The surface this binder covers is a set of β-strands and the loops around them on an iron chaperone from Lactobacillaceae. Tyrosines and other largely nonpolar side chains fill its middle, with polar and charged groups around the rim. The binder is a 64-residue minibinder with two helices.

Target sequence: MKKNIEINNYINNLEEVSDQELAKHVRKIFFDNLPDDCEEKISYQMPGYYLNGPVIYFAIAAKHVGIYPTPAGVEAAVDQGLLDGYKYSKGAIQIPKNDPQFDSLIVKIIKLRVAQKIEE

Starting binder: SLTKEEKKKIIKKKIKELEKQYKKLLKKIKKNGGKDKKLLKKAKKMVRAIDMLYILLSLIDDMN

In silico complex, binder last:
Amino acid sequence: MKKNIEINNYINNLEEVSDQELAKHVRKIFFDNLPDDCEEKISYQMPGYYLNGPVIYFAIAAKHVGIYPTPAGVEAAVDQGLLDGYKYSKGAIQIPKNDPQFDSLIVKIIKLRVAQKIEE
Amino acid sequence: SLTKEEKKKIIKKKIKELEKQYKKLLKKIKKNGGKDKKLLKKAKKMVRAIDMLYILLSLIDDMN
Repeated sequence: MKKNIEINNYINNLEEVSDQELAKHVRKIFFDNLPDDCEEKISYQMPGYYLNGPVIYFAIAAKHVGIYPTPAGVEAAVDQGLLDGYKYSKGAIQIPKNDPQFDSLIVKIIKLRVAQKIEE
Repeated sequence: SLTKEEKKKIIKKKIKELEKQYKKLLKKIKKNGGKDKKLLKKAKKMVRAIDMLYILLSLIDDMN
């Protein structure tokens, strides 16, 4: 997947250095787990990932990372019992910055969305 | 400029409108046997539009 300078600018504009490092970390998880032909771009002022339509987005918030896998992605994660104990809405999942399963949960959500996109 | 609550109200109203239209489209697809490729493509486009509105609604809540 080609890196897009727009996401570099998003990261560099985060106020806290710890948030900049966290955003780089999440971006690497996305790069390592999304298909190589995904497109990375800014949408709705946040990093977004596209493969013949939207796949997933992320944003750094004050106390959590927001994961936006579309309502279909949230529903699939709920159905698999992945979100017990997490705050979520129809289009968003909140993962606390200090969550002990931070990386593994993000990877599982990405894999669910990729599977849904392949079956389209 | 619009407040956070005014933006959410506008987005929620649009979601309600599109979901009503989507339900009507699903009834039409069922009546036609569920195999009309043009109607199925239209339904996919409507789901994408509704999905993006739900994501945007969630972003307003997260960006304080």

At the start, the binder's second helix does most of the work. Its M52, I55 and L59 lie across a target patch that includes Y44, M46, Y57 and Y68, while its D51 and Y54 rest against target P71. Binder S58 and D62 add hydrogen bonds.

All structures and effects here come from computational prediction, and none has been checked by experiment. Each trial is compared with the baseline, the best design up to that point.

## Trial 1: Position 63

The first swap is M to F at position 63, at the end of the binder's second helix, where the methionine has no lasting contact with the target. It is predicted to improve binding, and F63 joins the baseline.

The ring settles against target A59, I60 and A61. Nearby, binder I55 picks up target Y44, while binder M52 loses target Y57. A rigid, nonpolar ring probably covers this small hydrophobic patch better than a flexible methionine does.

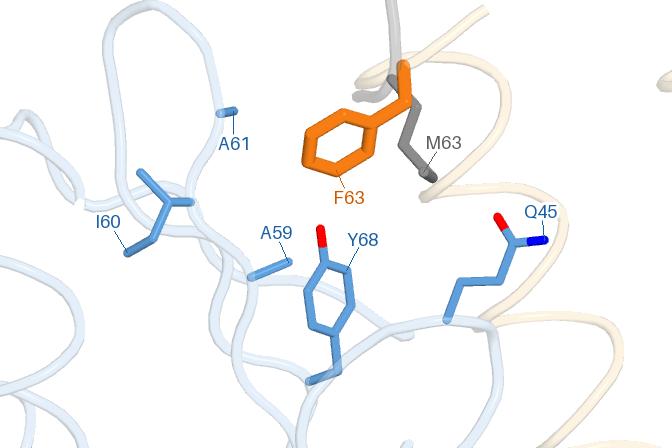
M to F at position 63, with the old side chain in gray, the new one in orange, and target residues including A59, I60 and A61 in blue. The close-ups each come from a single predicted structure, whose polar contacts are dashed; the discussion ignores those that don't recur across predictions.

## Trial 2: Position 19

Next comes E to K at position 19, in the first helix. The glutamate forms a salt bridge with target K90 in the starting design but only grazes it in the baseline. Predicted binding is essentially unchanged, so E19 stays.

The new lysine puts a positive charge near K90, and binder I55 loses target Y44. That reversing the charge matters so little suggests this pairing is peripheral.

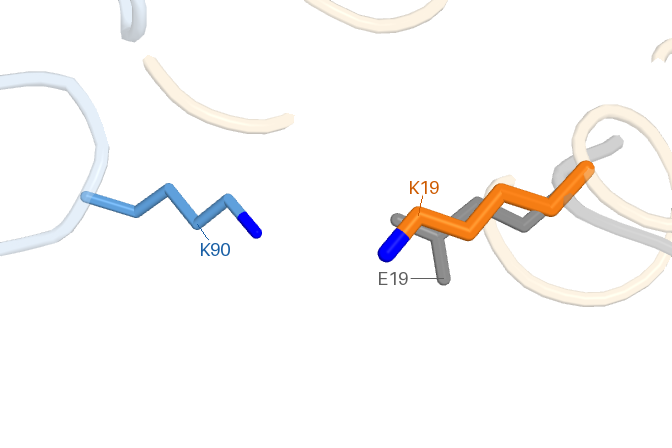
E to K at position 19, shown with target K90.

## Trial 3: Position 63

This trial swaps F to Y at position 63, adding a hydroxyl to the ring that lies against target A59, I60 and A61. The change is computed to be unfavorable, and the baseline keeps F63.

The tyrosine only brushes target Y10, Q45, A59 and I60. Binder I55 and L59 both lose target Y44, although binder D51 gains target T70 and binder M52 regains target Y57. The hydroxyl may be hard to accommodate on the nonpolar patch, keeping the ring from seating.

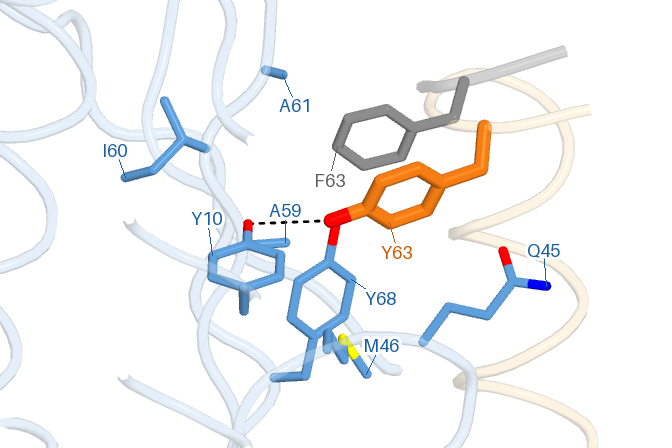
F to Y at position 63, with target residues including Y10, Q45, A59, I60 and A61.

## Trial 4: Position 63

Here the swap is F to W at position 63, again replacing the ring that covers target A59, I60 and A61. It is predicted to impair binding and is not kept.

Tryptophan leaves that patch and makes only glancing contact with target Y44. Binder M52 regains target Y57, while binder I55 loses Y44. Together with the tyrosine result, this suggests a site that fits phenylalanine with little room to spare.

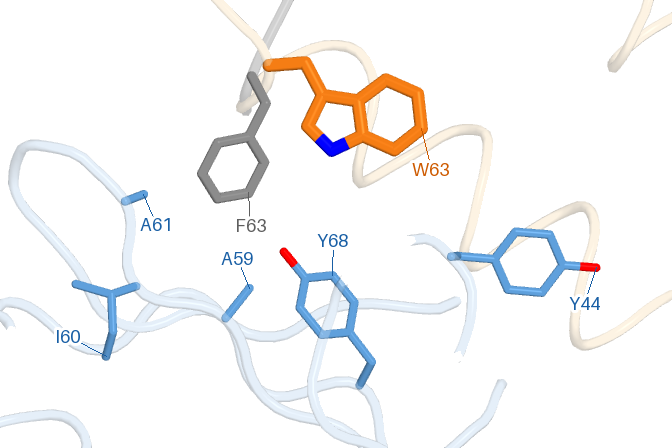
F to W at position 63, with target Y44, A59, I60, A61 and Y68.

## Trial 5: Position 58

In the second helix, S to A at position 58 removes a hydroxyl that hydrogen bonds to target S89. The computed effect is favorable, and A58 is carried forward.

The alanine's methyl group sits against target Y68. A hydrogen bond at an interface has to repay the cost of stripping water from both partners, and this one may have earned little. Alanine also favors a helix more than serine does, which could contribute.

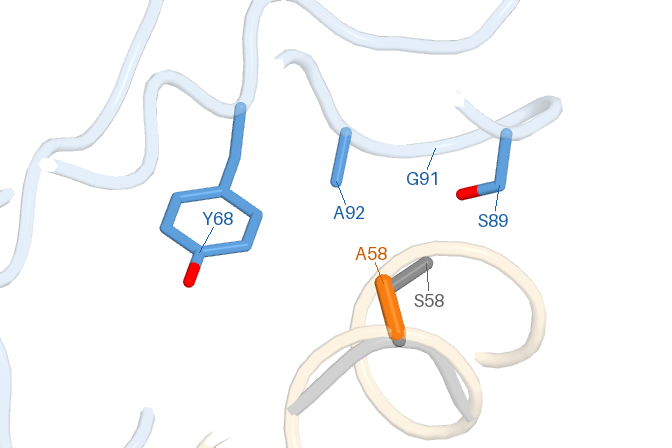
S to A at position 58, with target Y68, S89, G91 and A92.

## Trial 6: Positions 19, 48, 55 and 59

These swaps come together: E to L at position 19, R to H at 48, I to R at 55 and L to V at 59. In the baseline, binder E19 grazes target K90, and binder R48 hydrogen bonds to the backbone of target N52, touches P54 and lies near K117. Binder I55 and L59 share target Y44 and Y68, with I55 also reaching Y57 and L59 reaching M46.

The set is predicted to impair binding severely and is dropped. No reliable bound arrangement emerges, so there are no new contacts to read. Forcing a charged arginine into the nonpolar center is a plausible cause, but this trial cannot separate it from the other swaps.

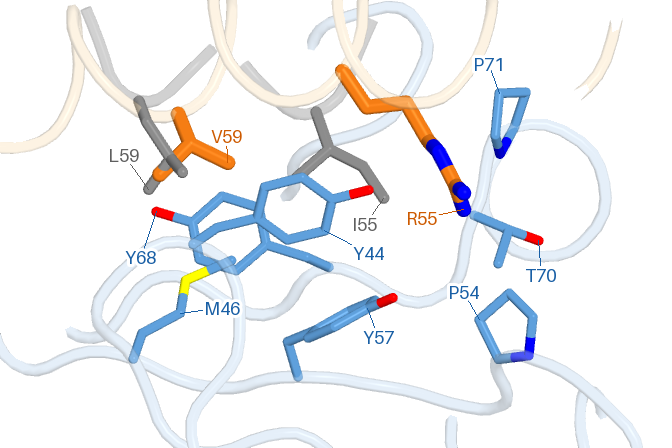
I to R at position 55 and L to V at position 59, with target residues including Y44, M46, Y57 and Y68.

## Trial 7: Position 25

The swap L to T at position 25 alters a first-helix residue with no stable target contact. Its computed effect is neutral, and L25 remains. Threonine does not engage the target either, so its smaller size and added polarity seem to matter little to the interface.

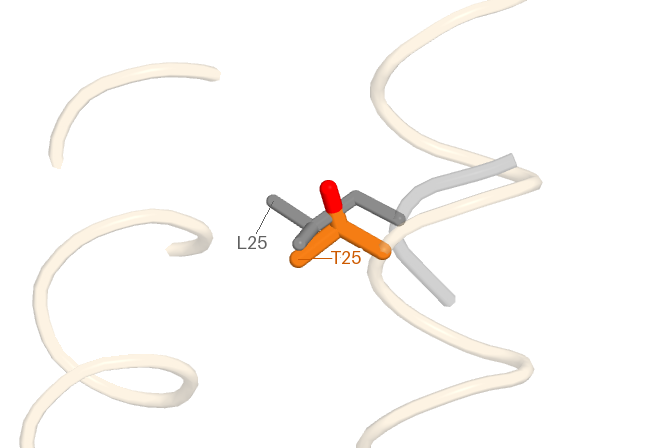
L to T at position 25, with no target residue close enough to draw.

## Trial 8: Position 62

With D to W at position 62, the binder gives up an aspartate that hydrogen bonds to target H64, Y68 and Q94. This is computed to be strongly unfavorable, so D62 stays.

The tryptophan lies against target Y88, S89, A92, I93 and Q94. Next door, binder F63 loses target I60 and picks up Y68, while binder M52 regains target Y57. The new nonpolar contact apparently cannot make up for the lost hydrogen bonds and the disturbance to F63.

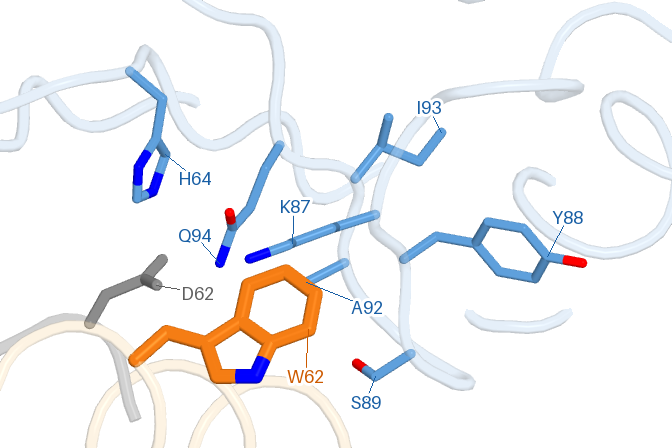
D to W at position 62, with target residues including H64, Y88, S89, A92, I93 and Q94.

## Trial 9: Positions 5, 48, 53 and 64

This trial combines E to K at position 5, R to D at 48, L to N at 53 and N to G at 64. Of the old residues, only R48 engages the target consistently, bonding to the backbone of N52 and touching P54, with its positive charge near that of K117. The combination is predicted to improve binding and becomes the baseline.

Binder D48 keeps the contact with target P54, and the other new residues make no lasting ones. Binder K44 now forms a salt bridge with target E120, though it also sits near K117. Binder M52 regains target Y57, binder L59 loses target Y44, and binder D62 loses its bond to target Q94. Relief of repulsion from K117 may help, but no single swap can be credited.

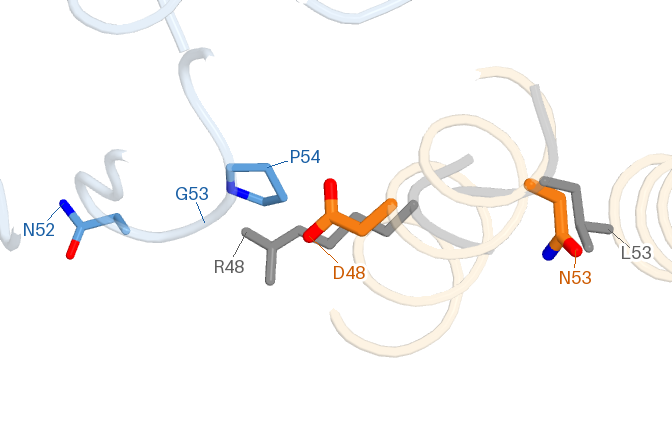
R to D at position 48 and L to N at position 53, with target N52, G53 and P54.

## Trial 10: Position 41

The swap K to R at position 41 changes a second-helix lysine that does not hold on to the target. Predicted binding stays level, and the baseline is retained. Arginine keeps the same charge and likewise finds no partner.

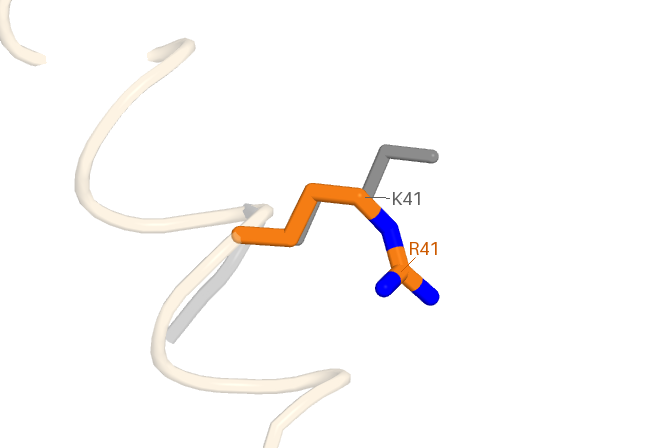
K to R at position 41, with no target residue near enough to show.

## Trial 11: Positions 56, 58, 59 and 62

The swaps here are L to V at position 56, A to P at 58, L to M at 59 and D to E at 62. Beforehand, binder L56 touches target Y44, A58 lightly meets target Y68, S89 and A92, and L59 rests on target M46 and Y68. Binder D62 touches target A61 and hydrogen bonds to H64. Together the swaps are computed to be unfavorable, and none is kept.

Much of the interface survives. V56 and M59 keep their predecessors' partners, P58 meets target A92, and E62 bonds to target H64 and Y68. Binder Y54, however, loses a hydrogen bond to target K90. Proline may strain the helix because it lacks a backbone NH, though its effect is not isolated.

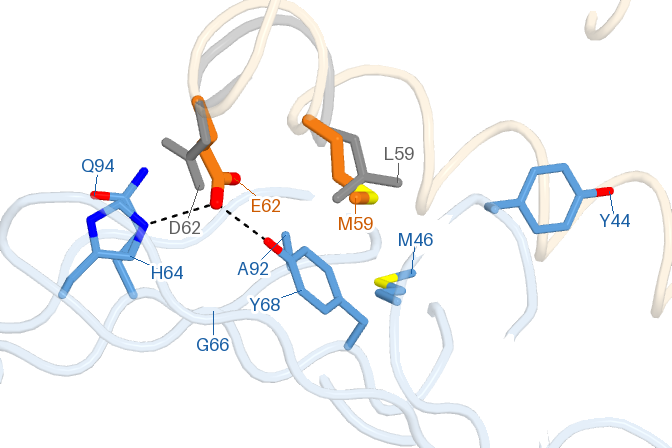
D to E at position 62 and L to M at position 59, with target residues including M46, H64 and Y68.

## Trial 12: Positions 21, 47, 59 and 63

This set is Q to E at position 21, V to K at 47, L to A at 59 and F to M at 63. Binder Q21 and V47 have no regular target partners, while L59 covers target M46 and Y68 and F63 covers target A59, I60 and A61. The set is predicted to impair binding, leaving the baseline as it is.

E21 and K47 stay out of contact. The alanine still meets M46 and Y68 but has less surface to offer, and the methionine turns to target Y44. Binder M52 and A58 gain some contact, and binder I55 loses target G91. Losing the ring at 63 fits the first trial, although the other swaps may share responsibility.

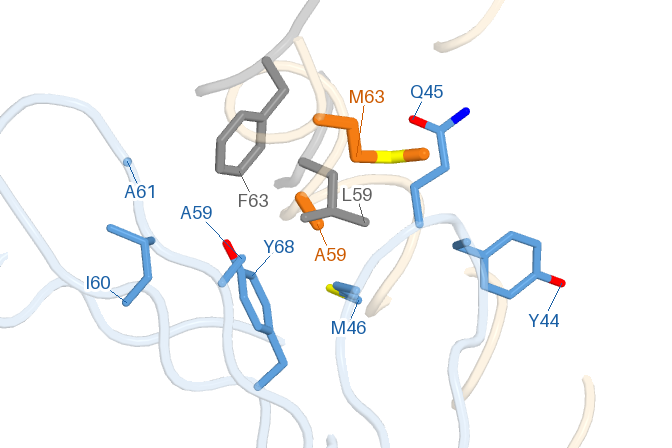
F to M at position 63 and L to A at position 59, with target residues including Y44, M46, A59, I60, A61 and Y68.

## Trial 13: Position 32

In the first helix, N to A at position 32 replaces an asparagine with no persistent target contact. The swap is computed to be neither favorable nor unfavorable, and N32 stays. Alanine also remains clear of the target, so any extra helix stability it brings does not show in predicted binding.

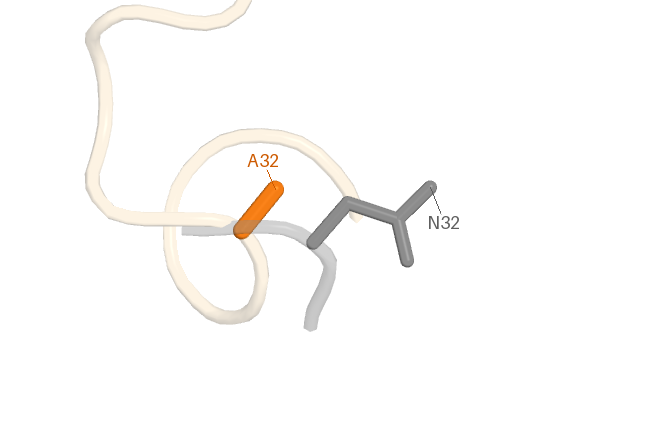
N to A at position 32, with no target residue within drawing range.

## Trial 14: Position 37

The swap K to P at position 37 falls at the start of the second helix, where the lysine has no fixed target partner. It makes no real difference to predicted binding and is not adopted. The proline has no partner either, and is probably tolerated because a helix's first turn does not need its backbone NH.

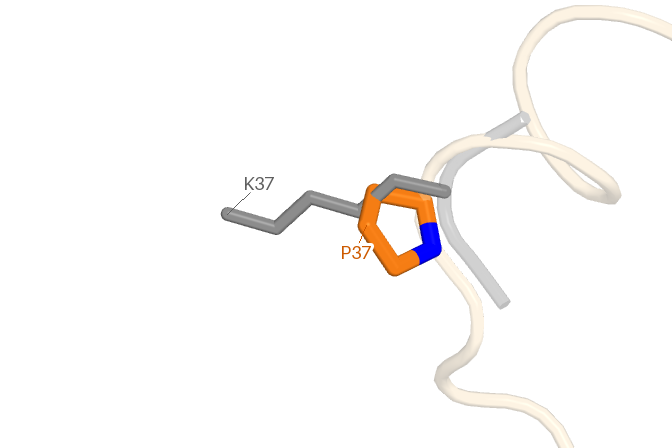
K to P at position 37, with no target residue close enough to appear.

## Trial 15: Position 31

With K to A at position 31, the first helix loses a charge that sits away from the interface. Computed binding holds steady, and K31 is retained. Alanine makes no contact either, suggesting that the target is indifferent to this charge.

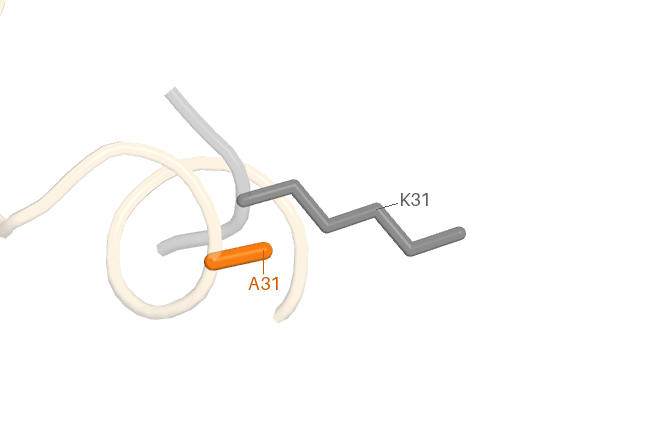
K to A at position 31, with no target residue nearby to draw.

## Trial 16: Position 45

Next is K to N at position 45, a second-helix lysine without a consistent target contact. The predicted effect is negligible, so the baseline stands.

The asparagine finds no partner, but neighboring binder K44 loses its salt bridge to target E120. That bridge therefore seems to contribute little.

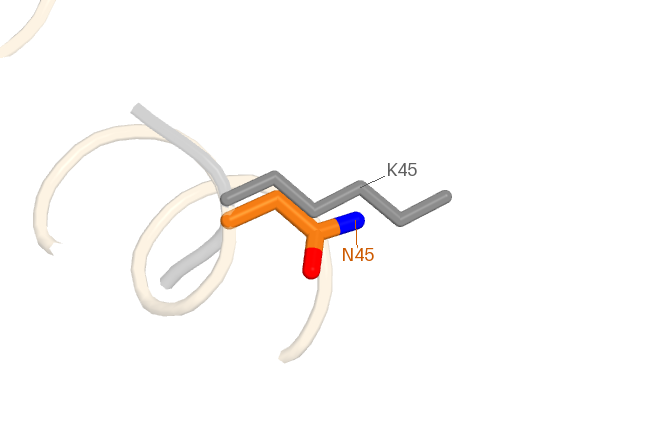
K to N at position 45, with no target residue close enough to include.

## Trial 17: Positions 44, 54, 58 and 63

This trial makes K to N at position 44, Y to E at 54, A to V at 58 and F to L at 63. Binder K44 pairs with target E120 near K117, and Y54 lies against target P71 and K90, hydrogen bonding to the latter. Binder A58 skims target Y68, S89 and A92, and F63 covers target A59, I60 and A61. A large loss of binding is predicted, and the set is discarded.

N44 has no lasting contact. E54 stays beside P71 and forms a salt bridge with K90, V58 meets A92, and L63 retains only target A59. The new bridge does not rescue the design. Losing both aromatic rings and adding a branched side chain at 58 could each play a part.

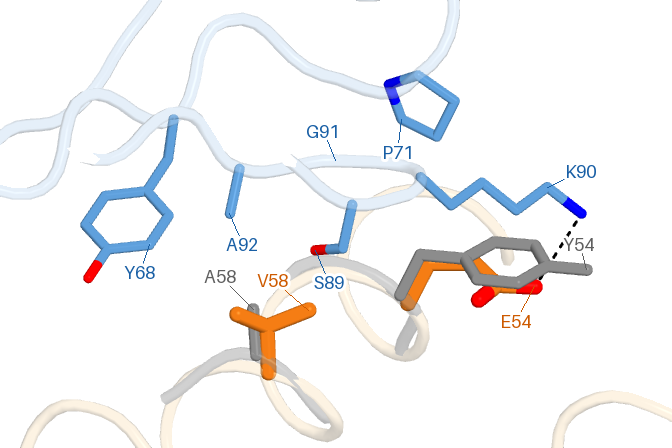
Y to E at position 54 and A to V at position 58, with target residues including Y68, P71, K90 and A92.

## Trial 18: Position 20

The swap K to A at position 20 trims a first-helix lysine that has no sustained target contact. Predicted binding is about the same, and K20 stays. Alanine makes no contact either, consistent with this helix serving mainly as a scaffold.

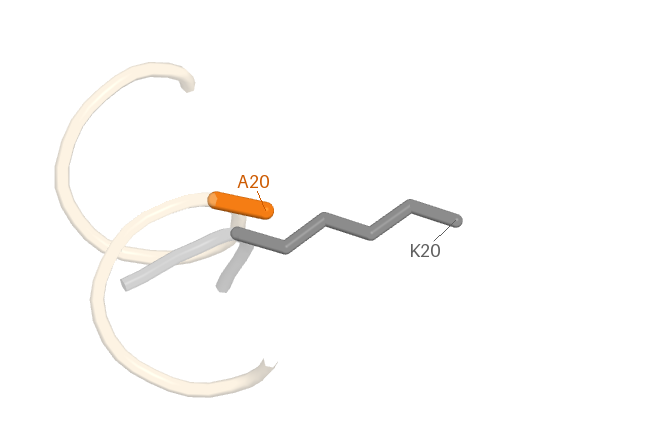
K to A at position 20, with no target residue near enough to be drawn.

## What this target wants

The best design is the one from trial 9, which is predicted to bind far better than the start and has a confidently modelled interface. It carries F63 from trial 1 and A58 from trial 5, along with K5, D48, N53 and G64.

Final binder: SLTKKEKKKIIKKKIKELEKQYKKLLKKIKKNGGKDKKLLKKAKKMVDAIDMNYILLALIDDFG

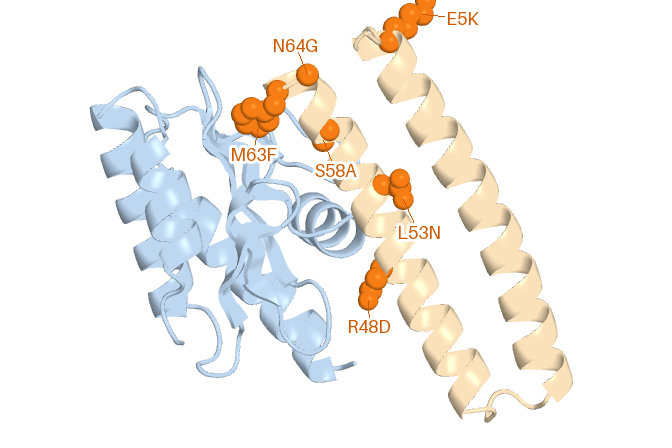
The whole final complex, with the target in pale blue, the binder in pale orange, and side chains that differ from the start as orange spheres.

The predictions favor a helix that lays a nonpolar face across the target's Y44, M46, Y57 and Y68, supplied here by binder M52, I55, L56 and L59. Binder D51 and Y54 flank that face at target P71. The clearest preferences, each tested by a single swap, are phenylalanine at 63 against target A59, I60 and A61, alanine over serine at 58, and aspartate over tryptophan at 62, where it hydrogen bonds to target H64.

Evidence from combined swaps is less direct, but it favors keeping tyrosine at 54 and leucine at 59, and placing aspartate at 48, in the region of target K117. The same evidence counsels against a charge at 55 and proline or valine at 58. Larger rings at 63 and a bulky aromatic at 62 are best avoided, as each is computed to be unfavorable on its own. Salt bridges at the rim and single swaps away from the target do little to predicted binding, which appears to depend mostly on close fit along the second helix.